# A nanobody against a Novosphingobium ribonuclease regulator domain

A strand tryptophan lay at the centre of the site on the target, the Regulator of ribonuclease activity B domain-containing protein from Novosphingobium. Beside it ran a helix bearing two phenylalanines among several glutamates. All structures and binding outcomes described here came from computation, and none was measured.

Target sequence: MALLDENAKFLKEFAEEGLDLTQIRAVEFAHVFAEPADADAFAEAAVSEDASVDILEPEDEGDPWEVAVTYELVPTAEAITAIEEKLETLAEKHNGESDGWGIYDDE

Starting nanobody (VHH) sequence: QVKLQESGGGLVQPGESLTLSCAVSVRGVIYDYMGWYRQAPGKQREMVASISKDGNTEYLDSVKGRFTVSRDNTKNTVKLQMNSLKPEDTAIYYCNAIKYPGRAWANYWGQGTQVTVSS

Here is the predicted structure of the unmutated complex.
Amino acid sequence: MALLDENAKFLKEFAEEGLDLTQIRAVEFAHVFAEPADADAFAEAAVSEDASVDILEPEDEGDPWEVAVTYELVPTAEAITAIEEKLETLAEKHNGESDGWGIYDDE
Amino acid sequence: QVKLQESGGGLVQPGESLTLSCAVSVRGVIYDYMGWYRQAPGKQREMVASISKDGNTEYLDSVKGRFTVSRDNTKNTVKLQMNSLKPEDTAIYYCNAIKYPGRAWANYWGQGTQVTVSS
Repeated sequence: MALLDENAKFLKEFAEEGLDLTQIRAVEFAHVFAEPADADAFAEAAVSEDASVDILEPEDEGDPWEVAVTYELVPTAEAITAIEEKLETLAEKHNGESDGWGIYDDE
Repeated sequence: QVKLQESGGGLVQPGESLTLSCAVSVRGVIYDYMGWYRQAPGKQREMVASISKDGNTEYLDSVKGRFTVSRDNTKNTVKLQMNSLKPEDTAIYYCNAIKYPGRAWANYWGQGTQVTVSS
């Protein structure tokens, strides 16, 4: 199943469970790295006016470093997929992997 | 619209107990995790207790043995029993629910309820 089709399915499930997808939401894209230097390089490359970037230290030794890139946007399948694909390519360039995405609802 | 509504906060003396409750406005959804976070003035929000849909729990070290989280999947509620309260437990307590249908998640927050333990 292509990323676009999977993301459309996830969004449909969220909408059916009551999430309002017509509003601007914080959407977080997670990425994991074995080495802190790679996480730092990814985070630096991912910085933009449209996104905030957070590096999260592993909780336990041996756990990966996480870099979260958060956009504020209306969560359409097309927008999410475009960002996910862009960030996945960038993460792979720095020896990292995509680790999913999520929507925050705190209104 | 999913709404999480906390209740049960208040002002208590050290050593007393409170029970926080949180209800989710939608029925028929079983969240993968439900739990409680807190935020004291000038501090970052921190996880206090989490409970999975299967009943597995996780606690902040400083509350282990004093706090107990539980959930009722039929009523879509999560509760936090807080015993032996200390002034350092003073914070706004937020209800949280998370749904994971795959590699995506939806993370829902309540508005918070104030807990104040007098010094």

Residues are numbered sequentially along each chain, not by an antibody scheme. In the starting design, the binder's CDR3 formed backbone hydrogen bonds with target strand residues W101, I103 and D105, and its side chains reached target F10 and F14 on the helix. Each variant was built on the incumbent, the best design up to that point, and compared with it.

## CDR3 along the target strand

Variant 1 combined the binder edits W105->T and N107->Y. Both original residues paired with the strand backbone, with W105 also covering target E28, G100, W101 and G102, and N107 lying against target Y104. The variant ranked better and became the incumbent. T105 kept only the backbone bonds, Y107 added contact with target G102, and binder W109 lost its backbone bond to target D105. The tyrosine may have covered some of the vacated surface, but neither edit was tested alone.

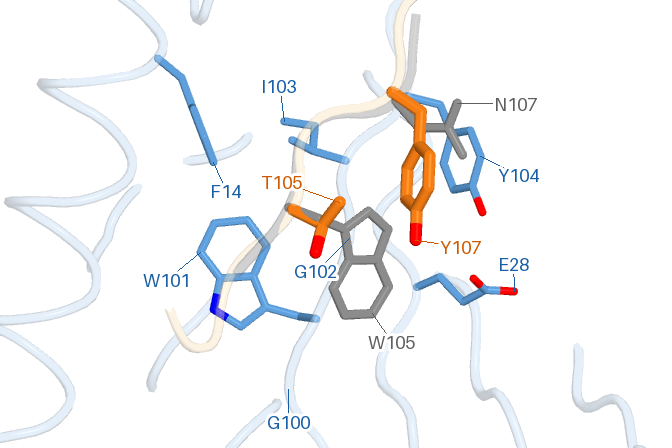
Binder edits W105->T and N107->Y near target W101, G102 and Y104, with old side chains in gray, new ones in orange and target residues in blue. Throughout, dashed lines are the polar contacts of just the one model drawn; the description keeps to bonds found in a majority of the models.

Variant 2 paired K99->R with the reversal T105->W. Binder K99 had formed a salt bridge with target E17, while T105 met the strand only through its backbone. Computed binding went up, and both edits were carried forward. R99 bridged to target E13 as well as E17, the tryptophan regained its former contacts, and the binder W109 backbone bond returned. Either edit could have contributed, since arginine can span neighbouring carboxylates and an indole can lie flat over strand glycines.

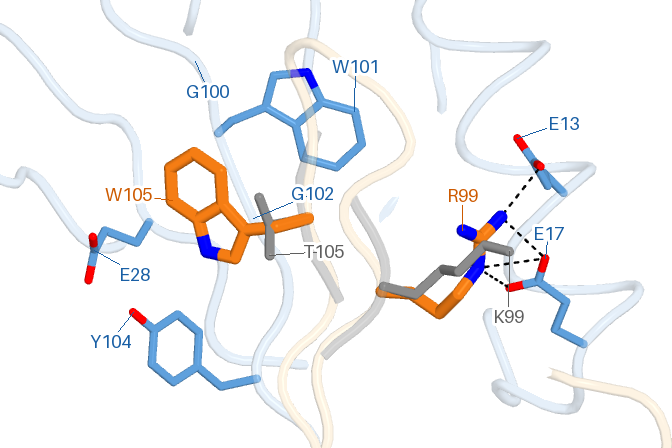
Binder edits T105->W and K99->R with target E13, E17, E28 and W101.

In variant 3, R103->K replaced a binder arginine that formed salt bridges with target E6 and E84, hydrogen-bonded to N7, touched F10 and paired with the W101 backbone. The edit was predicted to impair binding and was dropped. Lysine preserved all of this except the bond to N7, suggesting that arginine's branched hydrogen-bonding group offered something beyond positive charge.

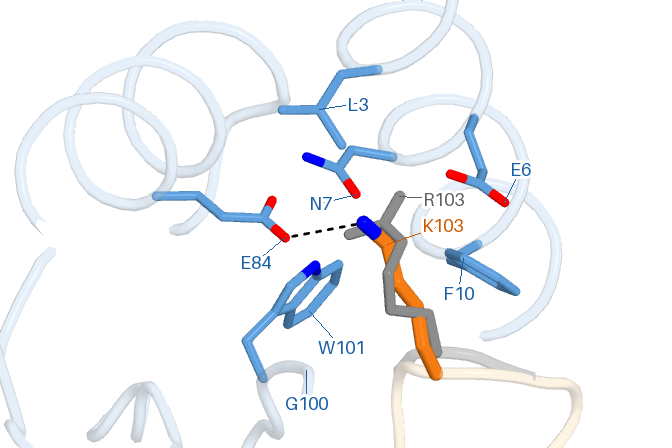
Binder edit R103->K among target E6, N7, F10 and E84.

Variant 4 introduced Y107->D, where the binder tyrosine rested on target Y104 and paired with the backbone of I103 and D105. It ranked better and replaced the incumbent. Aspartate kept the same contacts, while binder R99 gained contact with target F14 and binder R103 with target G100. These small shifts did not clearly explain why an acid was favoured on so acidic a target.

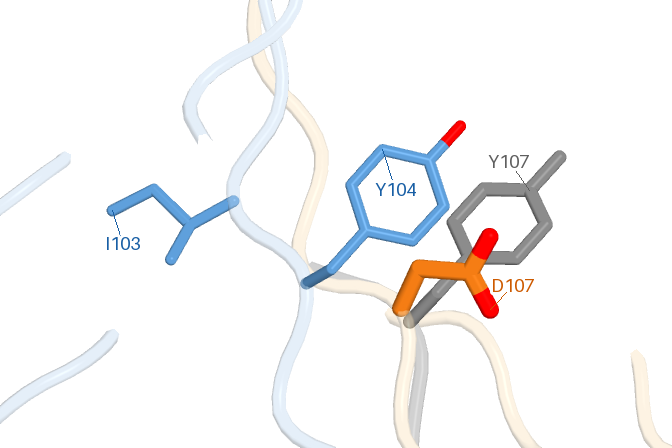
Binder edit Y107->D beside target I103 and Y104.

## CDR1 beside the helix

Variant 5 carried V29->L, enlarging a binder valine that leaned against target E17. Computed binding went down, so valine stayed. Leucine still touched E17, but the contacts of binder R99 with target F14 and binder R103 with target G100 disappeared. The compact, beta-branched valine may simply have fitted this space better.

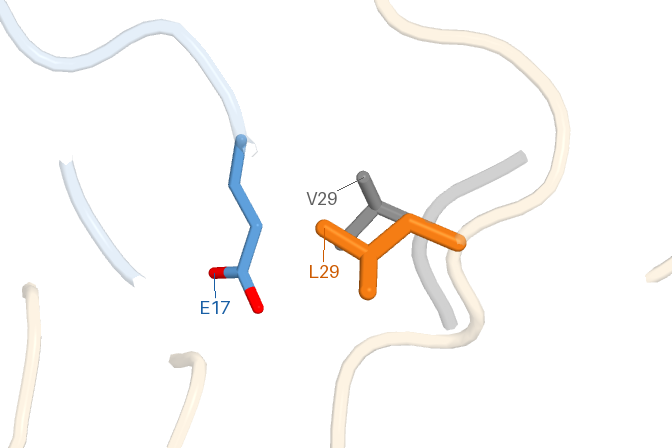
Binder edit V29->L next to target E17.

Binder V26, which only grazed target E17, was changed by V26->P in variant 6. The edit was predicted to be neutral and was not retained. Proline remained just as peripheral. The same arginine contacts vanished as in variant 5, which suggested that their loss was not the main cause of the leucine penalty.

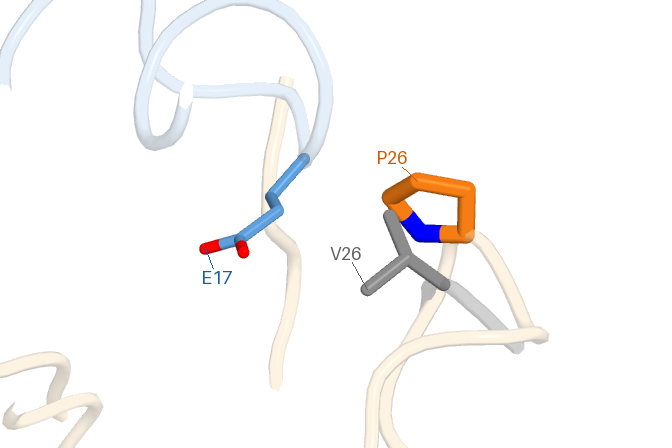
Binder edit V26->P near target E17.

## The helix face around target F10, F14 and E17

Variant 7 made the edit P101->Q in CDR3, where the proline sat against target F10 and F14. It was predicted to improve binding and became the incumbent. Glutamine kept both aromatic contacts, lay along target E13 and hydrogen-bonded to E17. Binder R99 gave up its salt bridge to target E13 and its contact with F14. The gain plausibly came from a side chain that could cover the rings while presenting an amide to the nearby acid.

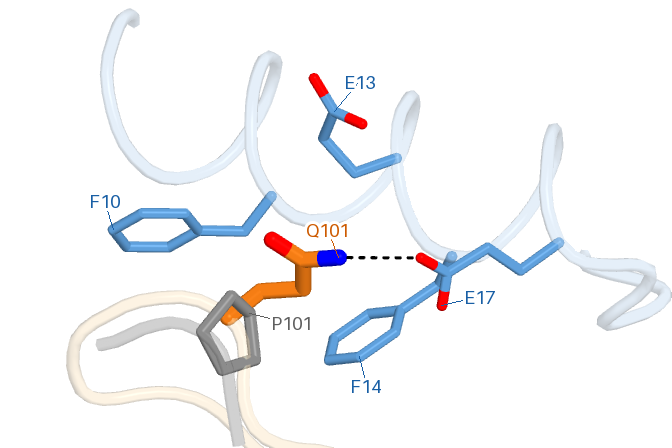
Binder edit P101->Q with target F10, E13, F14 and E17.

In variant 8, A106->Y replaced a binder alanine whose methyl group met target F14. The variant ranked far worse and was discarded. The modelled tyrosine touched target F14, L19 and I103 and hydrogen-bonded to E17, and binder Q1 gained a hydrogen bond to target R25. The added contacts did not account for the result, although fitting a large ring between helix and strand may have strained the interface.

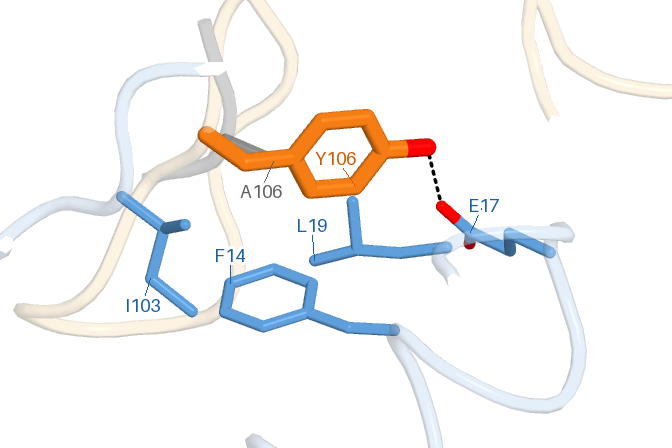
Binder edit A106->Y among target F14, E17, L19 and I103.

Variant 9 applied A104->I to a binder alanine nestled among target F10, F14 and W101. Computed binding went down sharply, and alanine was kept. Isoleucine touched the same aromatic residues, but binder R103 lost target N7 and F10, and binder Q101 lost target E13. The extra bulk probably pushed the neighbouring loop residues out of place.

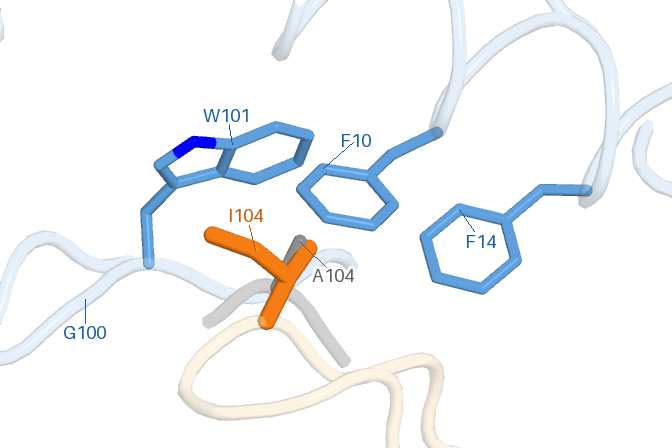
Binder edit A104->I facing target F10, F14 and W101.

Variant 10 joined R99->I with A106->S, altering the binder's salt bridge to target E17 and its methyl contact with target F14. The pair was predicted to be strongly deleterious and was rejected. I99 made no stable contact with the target, whereas S106 still met F14. Hydrogen bonds from binder V2, Q101 and W109 to target G18, E17 and D105, respectively, were also lost. Removing the charge and placing a hydroxyl against an aromatic ring were both possible causes.

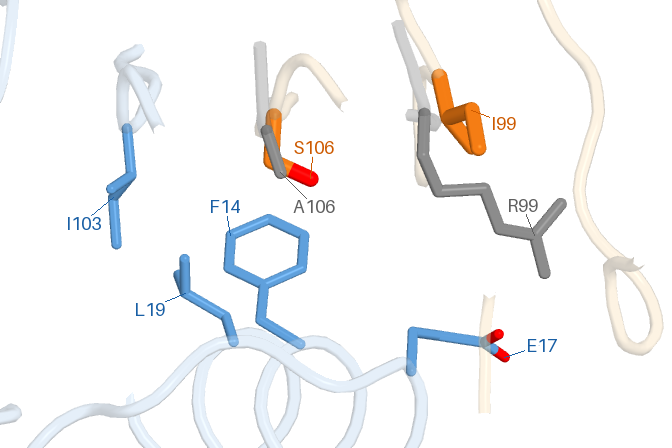
Binder edits A106->S and R99->I near target F14, E17 and L19.

Variant 11 contained R99->G and G102->A. In the incumbent, binder R99 paired with target E17, and binder G102 only brushed target F10. The variant ranked far worse, and neither edit was kept. It could not be placed reliably on the target, so its contacts were unknown. Loss of the salt bridge would fit variant 10, but adding one glycine and removing another could also have changed the loop's shape.

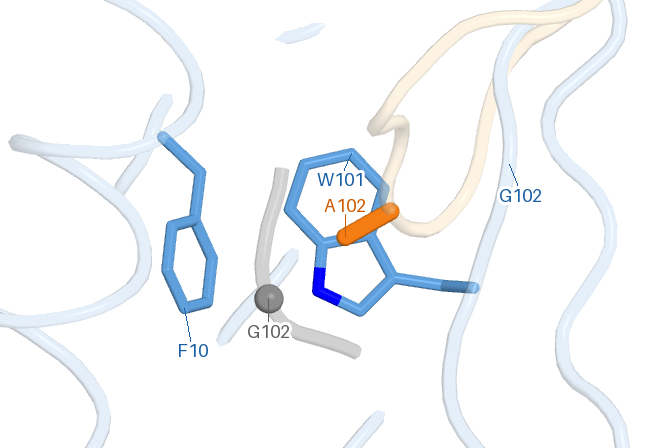
Binder edit G102->A, laid onto the earlier design's pose, with target F10, W101 and G102.

Variant 12 used V29->S to alter the CDR1 valine resting on target E17. This was predicted to impair binding severely, and the incumbent stood. Serine scarcely reached E17. Together with the leucine result, this suggested that the position favoured a nonpolar side chain of about valine's size.

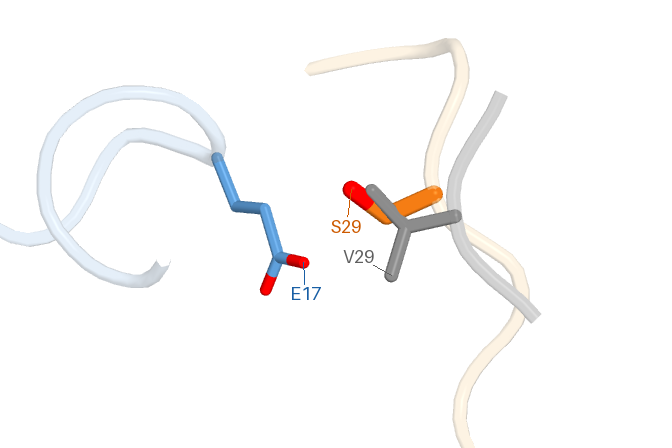
Binder edit V29->S beside target E17.

## The CDR3 turn and the flanks of the site

Variant 13 carried G102->S alone, at the binder glycine that skimmed target F10. Computed binding was essentially unchanged, and glycine remained. Serine made fuller contact with F10 to no evident benefit, so the turn appeared to have room for a small side chain without needing one.

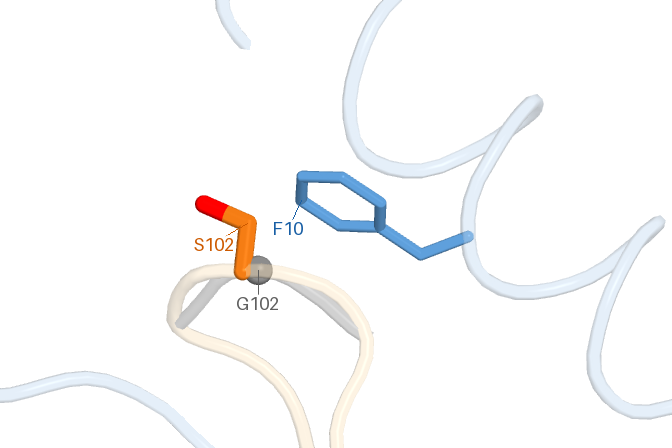
Binder edit G102->S next to target F10.

In variant 14, V29->N and A104->L changed the binder valine against target E17 and the binder alanine among target F10, F14 and W101. The combination ranked far worse and was set aside. No dependable bound arrangement emerged. The edits could not be separated, though each resembled an earlier unfavourable change, namely polarity at binder position 29 and bulk at 104.

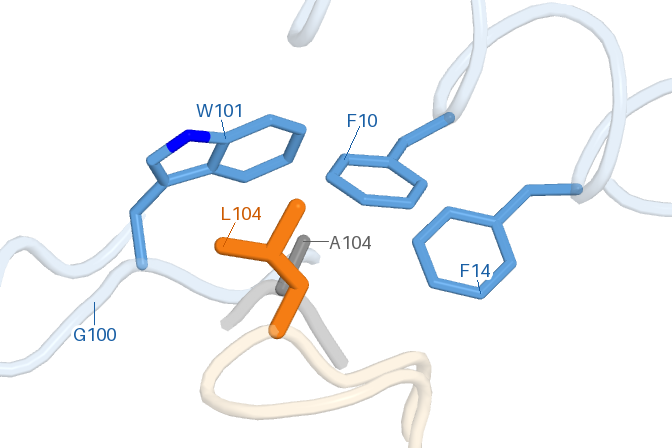
Binder edit A104->L with target F10, F14 and W101.

Variant 15 introduced R103->I, replacing the binder arginine that engaged target E6, E84 and N7 and lay against F10 and G100. The edit was predicted to be deleterious and was not adopted. Isoleucine kept the F10 and G100 contacts and the backbone bond to target W101, but lost the salt bridges and the N7 bond. Binder E58 also came close to the like-charged target E59. As with lysine, the likely cost was an incomplete match to the polar cluster.

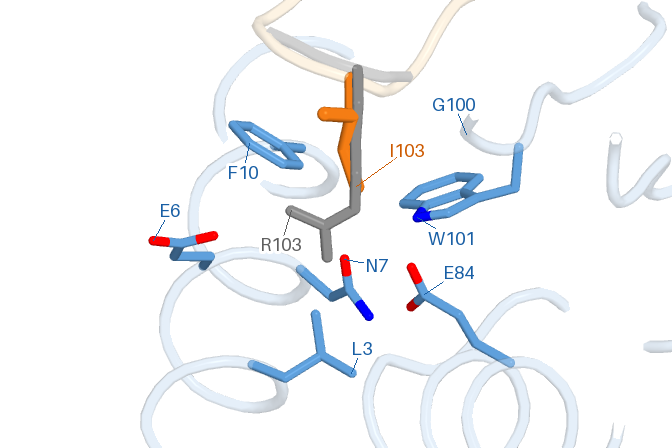
Binder edit R103->I among target E6, N7, F10 and E84.

Variant 16 combined G102->D and Y108->V. Binder G102 lay at the fringe of target F10, and binder Y108 spanned target L19 and D105. The variant ranked worse, leaving the incumbent in place. D102 settled against F10, and V108 kept D105 but no longer reached L19. Binder Q1 gained contact with target D20, and binder Q101 a hydrogen bond to target E13. The penalty may have reflected the lost hydrophobic contact, the added acid near an acidic helix, or both.

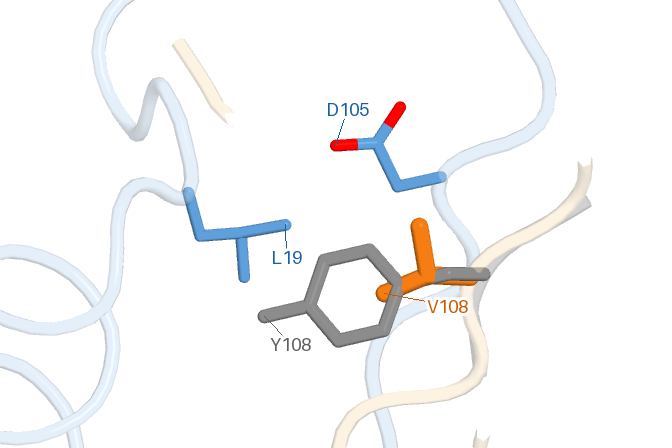
Binder edit Y108->V with target L19 and D105.

## The whole interface

The best design overall was variant 7, which differed from the start by K99->R, P101->Q and N107->D. It ranked far better than the starting nanobody, and its interface was predicted with confidence.

Final sequence: QVKLQESGGGLVQPGESLTLSCAVSVRGVIYDYMGWYRQAPGKQREMVASISKDGNTEYLDSVKGRFTVSRDNTKNTVKLQMNSLKPEDTAIYYCNAIRYQGRAWADYWGQGTQVTVSS

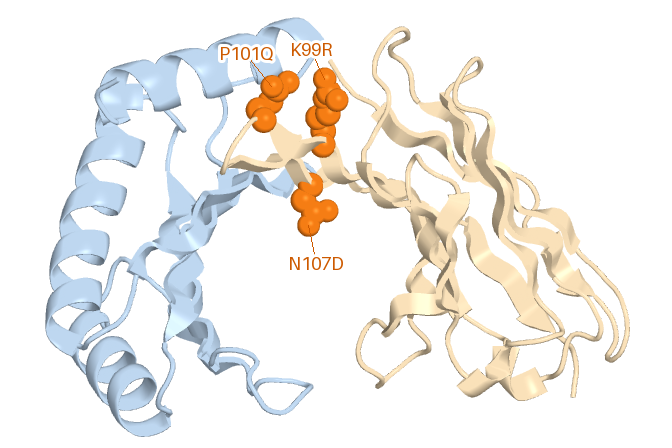
The final complex, with the target in pale blue, the binder in pale orange and the side chains that differ from the start as orange spheres.

The predictions favoured a binder that paired its backbone with the target strand through positions 103, 105, 107 and 109 and turned alanines at 104 and 106 toward the aromatic helix face. Around that core they favoured long polar side chains, with binder R103 serving target E6, N7 and E84, and binder R99 and Q101 serving target E17. Valine was the best residue tried at binder position 29, and aspartate outranked tyrosine at 107. The binder aromatics W105 and Y108 covered the strand glycines and target L19, respectively, although they, like R99, were only ever edited alongside another position.

The changes to avoid, by the same predictions, were bulk at binder positions 104 and 106, a longer or polar residue at 29, replacement of the arginine at 103 and, less certainly, loss of the positive charge at 99. Proline at 26 and serine at 102 were tolerated but brought no computed gain.